Client: Ecotin from Tatumella has a glutamate on one strand with a nanobody loop gathered around it. How does that interface work?

Target sequence: MNKVSATLILLSATMTSTVSLAAPEITDAQLKPYPAASEGMRRYVMVLPPLNNEPQHRVELVIGRKMETDCNRYRLAGRLTEETAKGWGYSYYTVTVQPEVISTRMACTDSQKKTTLVTLPAASQQLIRYNSKLPLVVYAPKDIEVGYRVWQANPQIVPSQVR

Starting nanobody: QVQLQESGGGLVQAGGSLRLSCAASGRTSSIGGMGWFRQAPGKEREFVATIGSWLGSTYYTDSVKGRFTISRDNAKNTVYLQMNSLKPDDTAVYYCAAPGLGGGLSDTLSDYAYWGQGTQVTVSS

Predicted starting complex, target first:
């Protein structure tokens, strides 16, 4: 009686899980130094991704809302104010927006109505240091969206002339 | 005029997940964002989450923070509510809603001009 031993080769199908890189999440502990938003305001939180040369970067806040406009140019009126969290020394920012928008005064036809983004120019006047170690915290009215744009310095230094 | 249509409701055990969808059609350029409200039996309709139409800024009621995620697909004019770690207290009819321009991140029911018909979410223990 010849017994034939069949070696069963089990082909293991390894399920390779694709790992998506998750965006950094803000914990409540990281926000503890910052006050709660006051009535009618929202606390906007942004986490800047780490960069190799952060001192060569600046952050511009971009602040606005969509509005129906005519052919005129519109902007929000208001301020961006830098504040300090009491007892902690961390900076945060407060946006104030006036009820009246500022516009040019051109005669327009009805065919020139459209939905546009109306922004706060004051937000572009103050560039913020790039710091991935702290959240960027902004308080703004609840009808306003807040985002940011990153500026990067050209590393070349141009010398002056001595005259 | 904007029409909103919810989908994705159903029955799930506690600790489970559901993903709600809200498709917008019509003059979608006339809305400032999209949000979710819910109404449990015998309770007032309450705010859940909202997402802005420009940058996609988000705002959540406290009881859902860390468990629910609102997101959008601009190409499809669709907003999603990913609901994780569901609790029996999350049982409600979920309504998609949209404010007019300038109302984009409101948690106030009266700021929302457009509403879907609702989708039932039931979380069993």
């Amino acid at each position: 009686m010849n017994k034939v031993s069949a070696t069963l080769i089990l082909l293991s199908a390894t399920m390779t899980s694709t790992v998506s890189l998750a965006a950094p999440e803000i914990t409540d502990a990281q926000l503890k130094p910052y006050p709660a938003a006051s009535e009618g305001m929202r606390r906007y939180v942004m986490v800047l991704p780490p960069l190799n040369n952060e001192p060569q970067h600046r952050v511009e806040l971009v602040i606005g809302r969509k509005m129906e406009t005519d052919c005129n140019r519109y902007r929000l009126a208001g301020r961006l104010t830098e504040e300090t969290a009491k007892g902690w020394g961390y900076s945060y920012y407060t946006v104030t927006v006036q009820p009246e928008v500022i516009s040019t005064r051109m005669a327009c036809t009805d065919s020139q109505k459209k939905t546009t983004l109306v922004t706060l120019p004051a937000a572009s006047q103050q560039l913020i240091r790039y710091n991935s170690k702290l959240p960027l915290v902004v308080y703004a009215p609840k009808d306003i969206e807040v985002g940011y744009r990153v500026w990067q310095a050209n590393p070349q230094i141009v010398p002056s002339q001595v005259r | 005029q904007v029409q909103l249509q919810e989908s994705g409701g159903g029955l799930v055990q506690a600790g489970g997940s559901l993903r709600l969808s809200c498709a917008a059609s019509g003059r979608t350029s006339s809305i400032g964002g999209m949000g979710w409200f819910r109404q449990a039996p015998g309770k007032e309709r309450e705010f859940v989450a909202t997402i802005g139409s420009w940058l996609g800024s988000t705002y959540y009621t406290d009881s859902v923070k860390g468990r629910f995620t609102i997101s959008r697909d601009n190409a499809k004019n669709t907003v999603y509510l990913q609901m994780n770690s569901l609790k029996p207290d999350d049982t409600a009819v979920y309504y998609c809603a949209a404010p007019g321009l300038g109302g984009g991140l409101s948690d106030t029911l009266s700021d929302y001009a457009y509403w879907g018909q609702g989708t039932q979410v039931t979380v069993s223990s």

Consultant: That is ecotin's Glu145, numbering each chain sequentially rather than by an antibody scheme. The binder's CDR2 backbone, from Ser53 to Ser57, hydrogen-bonds to it, while CDR3 reaches ecotin's Arg42, Met67 and Lys142. All structures and outcomes here are model predictions, and experiments might show something different.

Client: With that design as the baseline, does S57Y/L101S/T108A push affinity up or down?

Consultant: Down, by prediction. In the baseline, Ser57 hydrogen-bonds to ecotin's Glu145, Thr108 bonds to its Lys142, and Leu101 rests against its Met67, Glu68 and Thr115. The variant has no reliable placement, so any of these losses could matter.

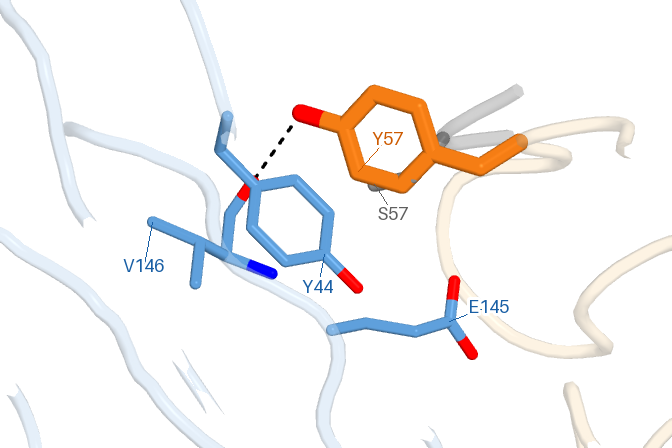
S57Y is shown near ecotin's Tyr44, Glu145 and Val146, with the old side chain gray, the new one orange and target residues blue. Each close-up shows one of several predicted models, with close polar atoms joined by dashes; a bond that most other predictions lack is treated as absent in the text.

Client: How would you describe the impact of S57Y/Y59W on binding?

Consultant: Negative, as modelled. Tyr57 meets ecotin's Tyr44 and Val146 but gives up serine's bonds to its Glu145. Trp59 keeps the contact with ecotin's Arg42 and adds its Lys142. The binder shifts and Ser53 also loses the glutamate, suggesting that extra aromatic packing cannot repay those bonds.

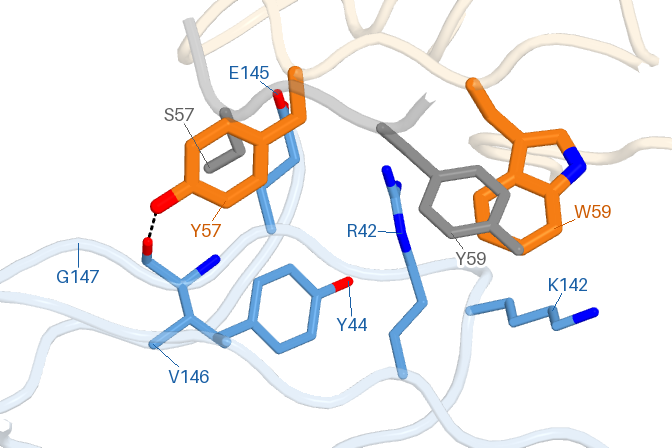
S57Y/Y59W appears with ecotin's Arg42, Tyr44, Lys142 and Glu145.

Client: How should S29E/G102N rank against the baseline?

Consultant: Above it in the predictions, so both mutations carry forward. Glu29 keeps the backbone bond to ecotin's Thr115, and Asn102, like glycine, only grazes its Arg65 and Asp143. Elsewhere, Trp54 gains ecotin's Thr119 and Ser57 bonds to its Val146 backbone, while Thr108 releases its Lys142. The mutated residues' own contacts don't explain the gain.

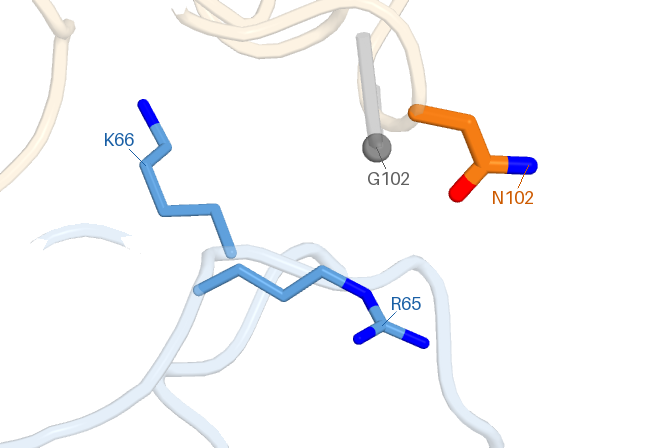
G102N is shown beside ecotin's Arg65 and Lys66.

Client: Does N102W/D111Y move affinity up or down?

Consultant: Far down, the model predicts, with no dependable pose. Asn102 lies at the fringe of the interface and Asp111 has no stable partner, so lost contacts explain little. Added bulk or the lost negative charge might be responsible.

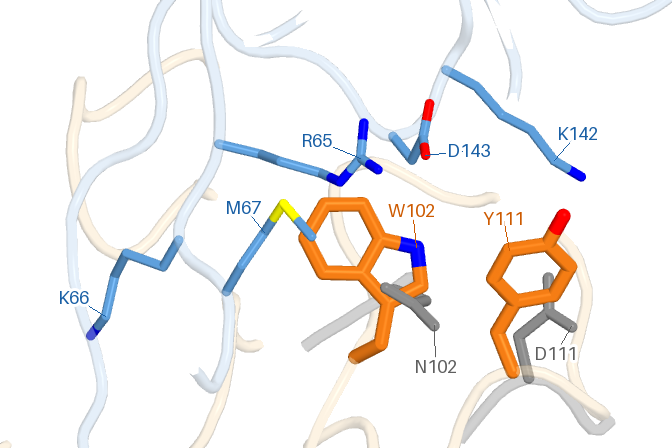
N102W/D111Y is laid onto the baseline pose near ecotin's Arg65, Lys142 and Asp143.

Client: What impact does S53Y/L105P have on binding?

Consultant: A strongly negative one is predicted. Ser53's backbone bonds to ecotin's Glu145 and Leu105 leans on its Tyr44, whereas the variant cannot be placed confidently. Tyrosine may crowd CDR2, and proline may bend CDR3 away.

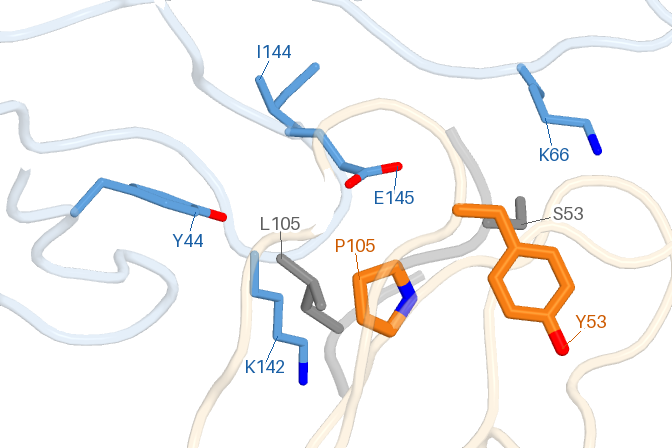
S53Y/L105P is overlaid on the baseline pose beside ecotin's Tyr44, Lys66 and Glu145.

Client: Where does I31E/L55I/S57E rank?

Consultant: Far below the baseline, as computed, and its pose is uncertain. Ile31 has no steady partner, but Leu55 and Ser57 both engage ecotin's Glu145 and Val146. Glu57 would put a carboxylate beside another, making repulsion a plausible contributor.

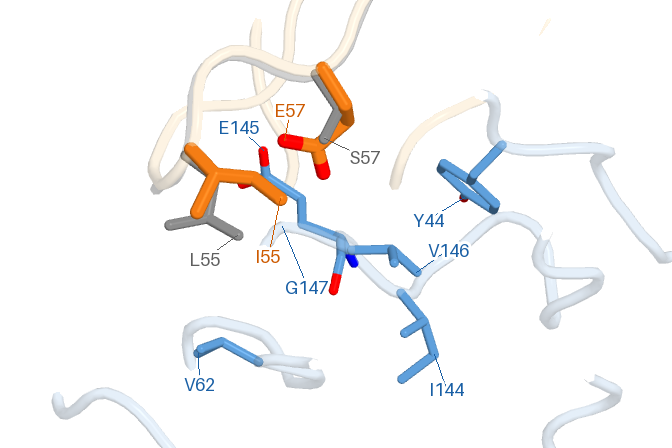
L55I/S57E is laid onto the baseline pose by ecotin's Tyr44, Glu145 and Val146.

Client: I'd welcome your opinion on whether G32S/G33A raises or lowers affinity.

Consultant: It raises predicted affinity and becomes the baseline. Neither CDR1 position steadily touches the target, before or after. Yet Ser53 gains a hydrogen bond to ecotin's Lys66, and Asn102 and the Leu101 backbone bond to its Arg65. Trp54 loses some packing, and Ser57 its bond to ecotin's Val146. Replacing flexible glycines may steady the neighbouring loops.

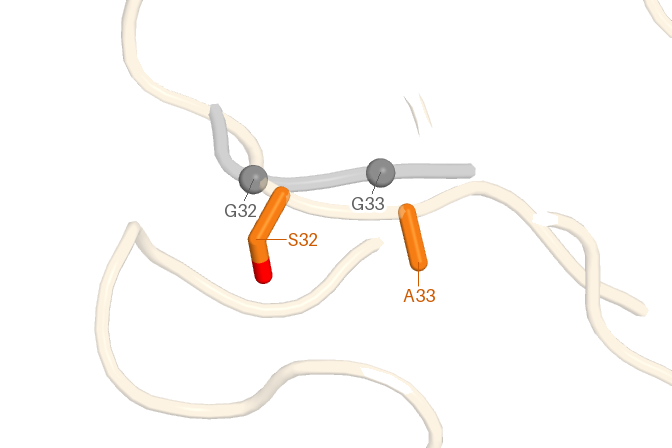
G32S/G33A is shown with no target residue close enough to draw.

Client: How does E29D/S57K affect binding?

Consultant: Very negatively, the model suggests. Glu29 rests on ecotin's Thr115, and Ser57 sits between its Tyr44 and Glu145. The variant finds no convincing pose. Lysine complements glutamate in charge, but may be too long to replace serine's close hydrogen bond.

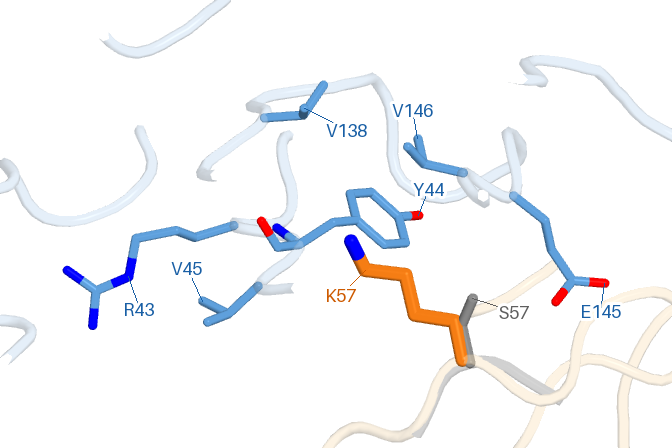
S57K is overlaid on the baseline pose near ecotin's Tyr44, Glu145 and Val146.

Client: How should W54F/L101V be ranked?

Consultant: Well below the baseline in predicted binding, with its placement unresolved. Trp54 covers ecotin's Val62, Ile63, Gly64 and Leu117, while Leu101 lies against its Lys66 and Met67. Both replacements stay hydrophobic, but shrinking them together may leave these surfaces poorly covered.

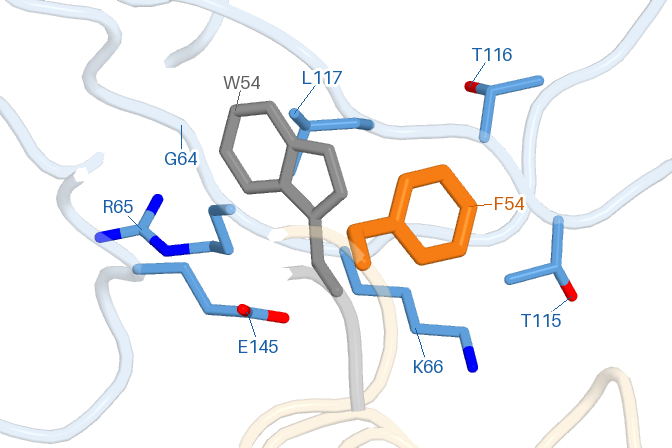
W54F appears with ecotin's Gly64, Lys66, Leu117 and Glu145.

Client: Does S32P/S53Y/G104D send affinity up or down?

Consultant: Sharply down, by prediction, leaving no trustworthy pose. Tyrosine displaces the small hydroxyl that bonds to ecotin's Lys66, aspartate brings negative charge near its Asp143, and proline constrains CDR1 at a position with no steady contact. Any could contribute.

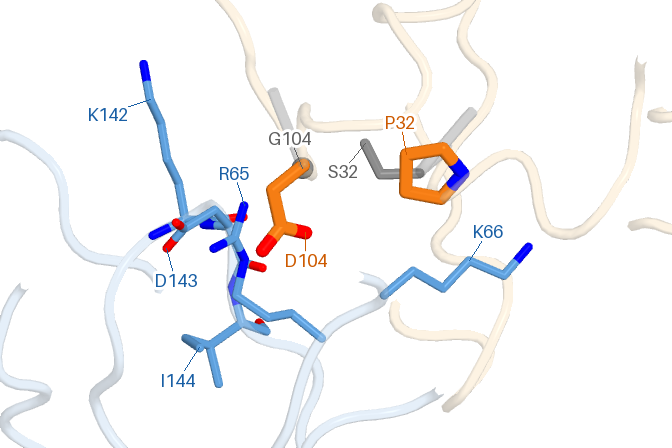
S32P/G104D is laid onto the baseline pose near ecotin's Lys66, Lys142 and Asp143.

Client: How would you describe the impact of W54Y/S57W?

Consultant: Strongly negative, as modelled, with no settled arrangement. Tyrosine offers less hydrophobic surface than Trp54 presents to ecotin's Val62 and Leu117, and tryptophan probably cannot mimic Ser57's compact bond to ecotin's Glu145.

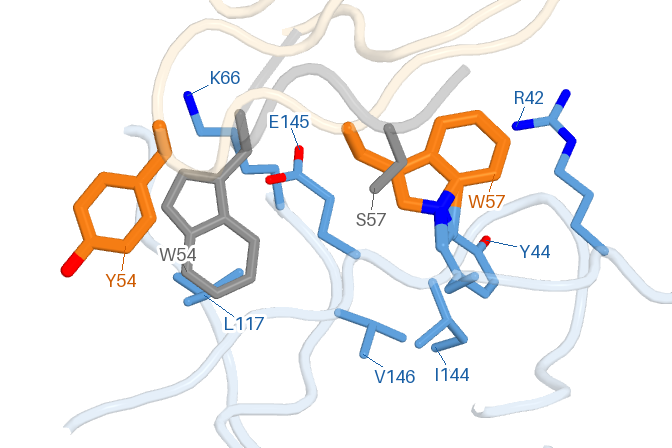
W54Y/S57W is shown with ecotin's Tyr44, Leu117 and Glu145.

Client: Where does I31A/Y59F/L101P stand against the baseline?

Consultant: Far below it, computationally. Ala31 still brushes ecotin's Lys66, and Phe59 still meets its Arg42. Pro101, however, trades leucine's contacts with ecotin's Arg65, Lys66 and Met67 for its Glu68. Ser53 and Asn102 also lose bonds to that strand, though Asp107 gains a salt bridge to ecotin's Lys142. Proline, rigid and lacking an amide hydrogen, is the likeliest suspect, but is not isolated.

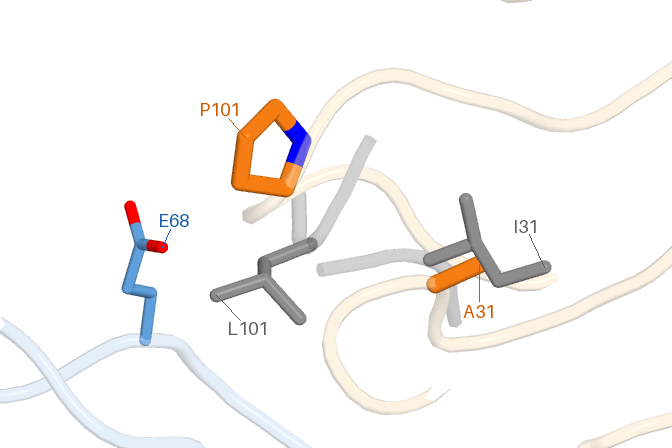
I31A/L101P appears with ecotin's Glu68, the old binder laid onto the new pose.

Client: Which way does I31A/G103E push affinity?

Consultant: Steeply down, the model predicts, without a reliable pose. Ile31 only skims ecotin's Lys66, and Gly103 its Lys142 and Asp143, so contacts say little. CDR3 may need glycine's flexibility, or the aspartate may repel the new glutamate.

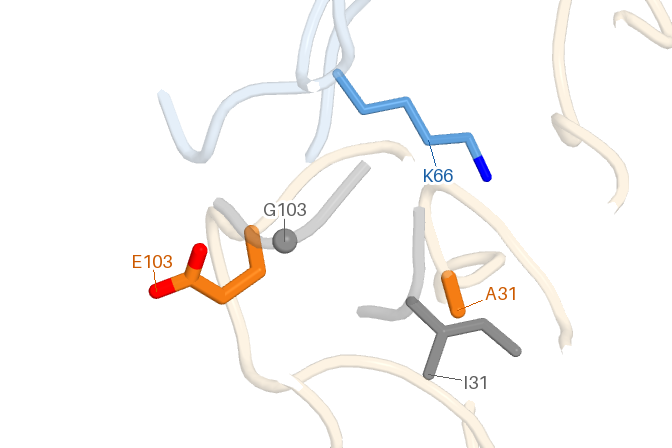
I31A/G103E is overlaid on the baseline pose with ecotin's Lys66.

Client: What is the effect of L55T/L101W/D107W on binding?

Consultant: It is expected to be very negative. The mutations replace Leu55 against ecotin's Val146, Leu101 against its Met67, and Asp107, which forms a salt bridge with its Arg42. No clear pose emerges, and the causes cannot be separated.

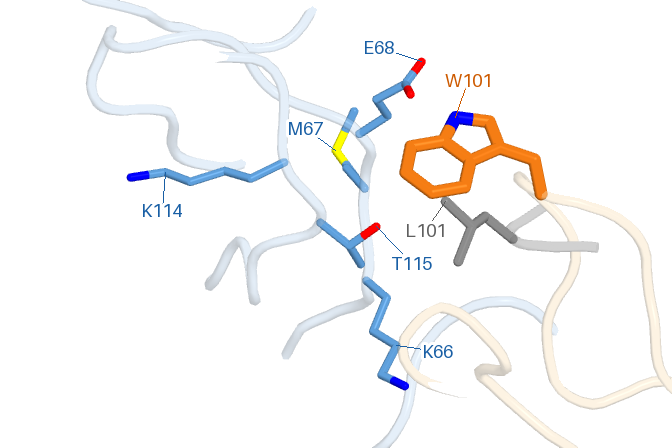
L101W is laid onto the baseline pose beside ecotin's Lys66, Met67 and Glu68.

Client: How should E29H/L105K rank?

Consultant: Far beneath the baseline in the predictions, with its position in doubt. Glu29 contacts ecotin's Thr115, while Leu105 rests on its Tyr44 and makes backbone bonds to its Arg42 and Lys142. A lysine between those positive residues may be repelled.

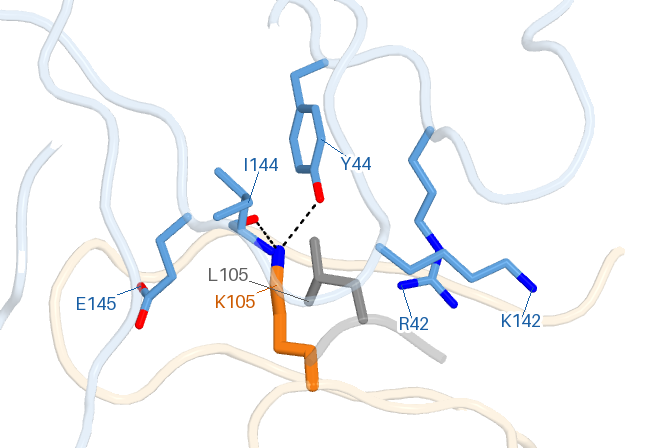
L105K is shown among ecotin's Arg42, Tyr44 and Lys142.

Client: Does W54V/L55F/P99A take affinity up or down?

Consultant: Up, by prediction, making this the baseline. Val54 gives up ecotin's Val62, Ile63 and Gly64, keeps its Leu117 and adds its Lys66. Phe55 retains leucine's contacts and extends to ecotin's Val62, Leu117 and Gly147. Both backbones still bond to the target's Glu145, and Glu29 gains a backbone bond to its Lys66. The ring may fit this patch better from position 55, though Ala99, as detached from the target as proline, could help indirectly.

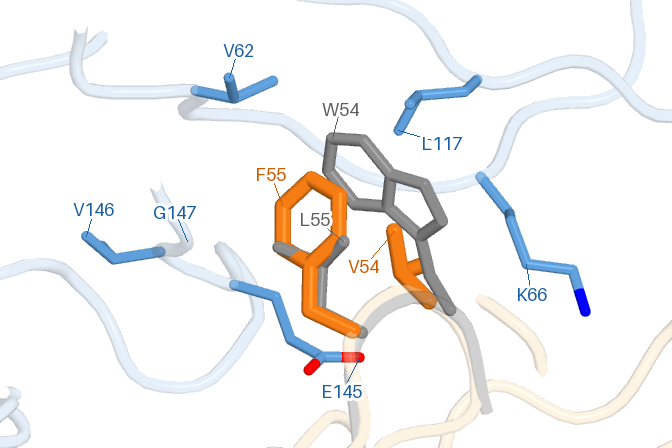
W54V/L55F appears with ecotin's Val62, Lys66, Leu117 and Glu145, the old binder laid onto the new pose.

Client: How would you describe the impact of G56E/G104I?

Consultant: Heavily negative, as computed. Glu56 keeps the backbone bond to ecotin's Glu145, and Ile104 presses on its Lys142 and Asp143, which glycine hardly reaches. But Ser53 loses ecotin's Glu145, and Leu101 its Arg65 and Met67. Adding side chains here seems to disturb neighbouring contacts.

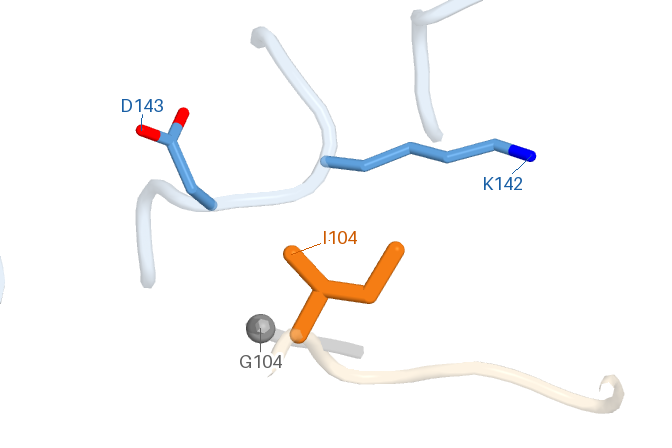
G104I is shown beside ecotin's Lys142 and Asp143.

Client: Where does T28D/L101W/S106G rank?

Consultant: Far below the baseline in modelled binding. Trp101 holds none of leucine's contacts, Asp28 loses a faint touch on ecotin's Lys66, and Gly106 stays peripheral. Glu29, Ile31 and Ser53 all lose bonds to that lysine. Tryptophan may be too large to sit where leucine does.

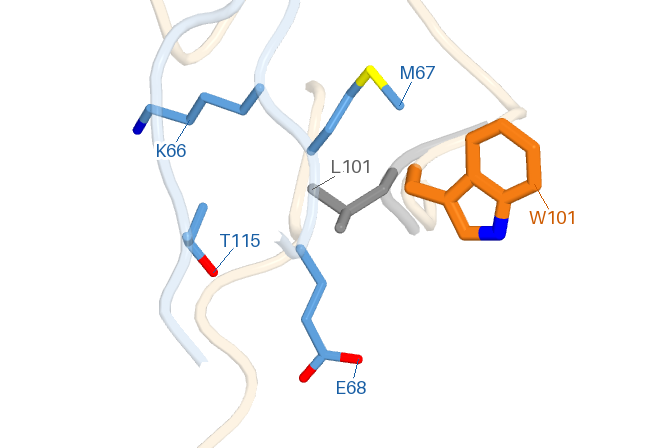
L101W appears with ecotin's Lys66, Met67, Glu68 and Thr115.

Client: Which design is best overall?

Consultant: The one carrying S29E/G32S/G33A/W54V/L55F/P99A/G102N, predicted to bind far better than the start, with a confidently modelled interface.

Its sequence: QVQLQESGGGLVQAGGSLRLSCAASGRTESISAMGWFRQAPGKEREFVATIGSVFGSTYYTDSVKGRFTISRDNAKNTVYLQMNSLKPDDTAVYYCAAAGLNGGLSDTLSDYAYWGQGTQVTVSS

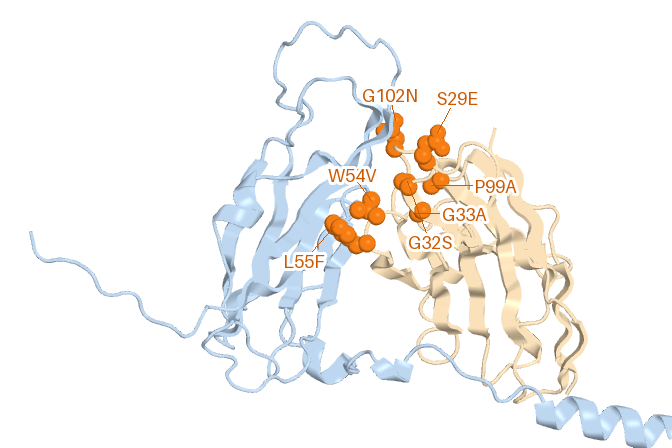
The final complex shows ecotin in pale blue and the binder in pale orange, with side chains that differ from the start as orange spheres.

Client: What does this target want from a binder?

Consultant: The predictions favor a CDR2 backbone wrapped around ecotin's Glu145, with small residues at binder positions 53, 56 and 57. Beside them, valine at 54 and phenylalanine at 55 cover ecotin's Val62 and Leu117 patch. They favor Leu101 and a polar Asn102 along ecotin's Arg65 to Met67, Leu105 on its Tyr44, an aromatic residue at 59 against its Arg42, and an acidic Asp111, which in the final design pairs with its Lys142. Serine and alanine at binder positions 32 and 33 seem to help indirectly.

They disfavor variants with bulky or charged residues at binder positions 53, 56 and 57, substitutes for Leu101 or Leu105, or side chains added at Gly103 and Gly104. Because every variant combines mutations, each single-position preference remains an inference.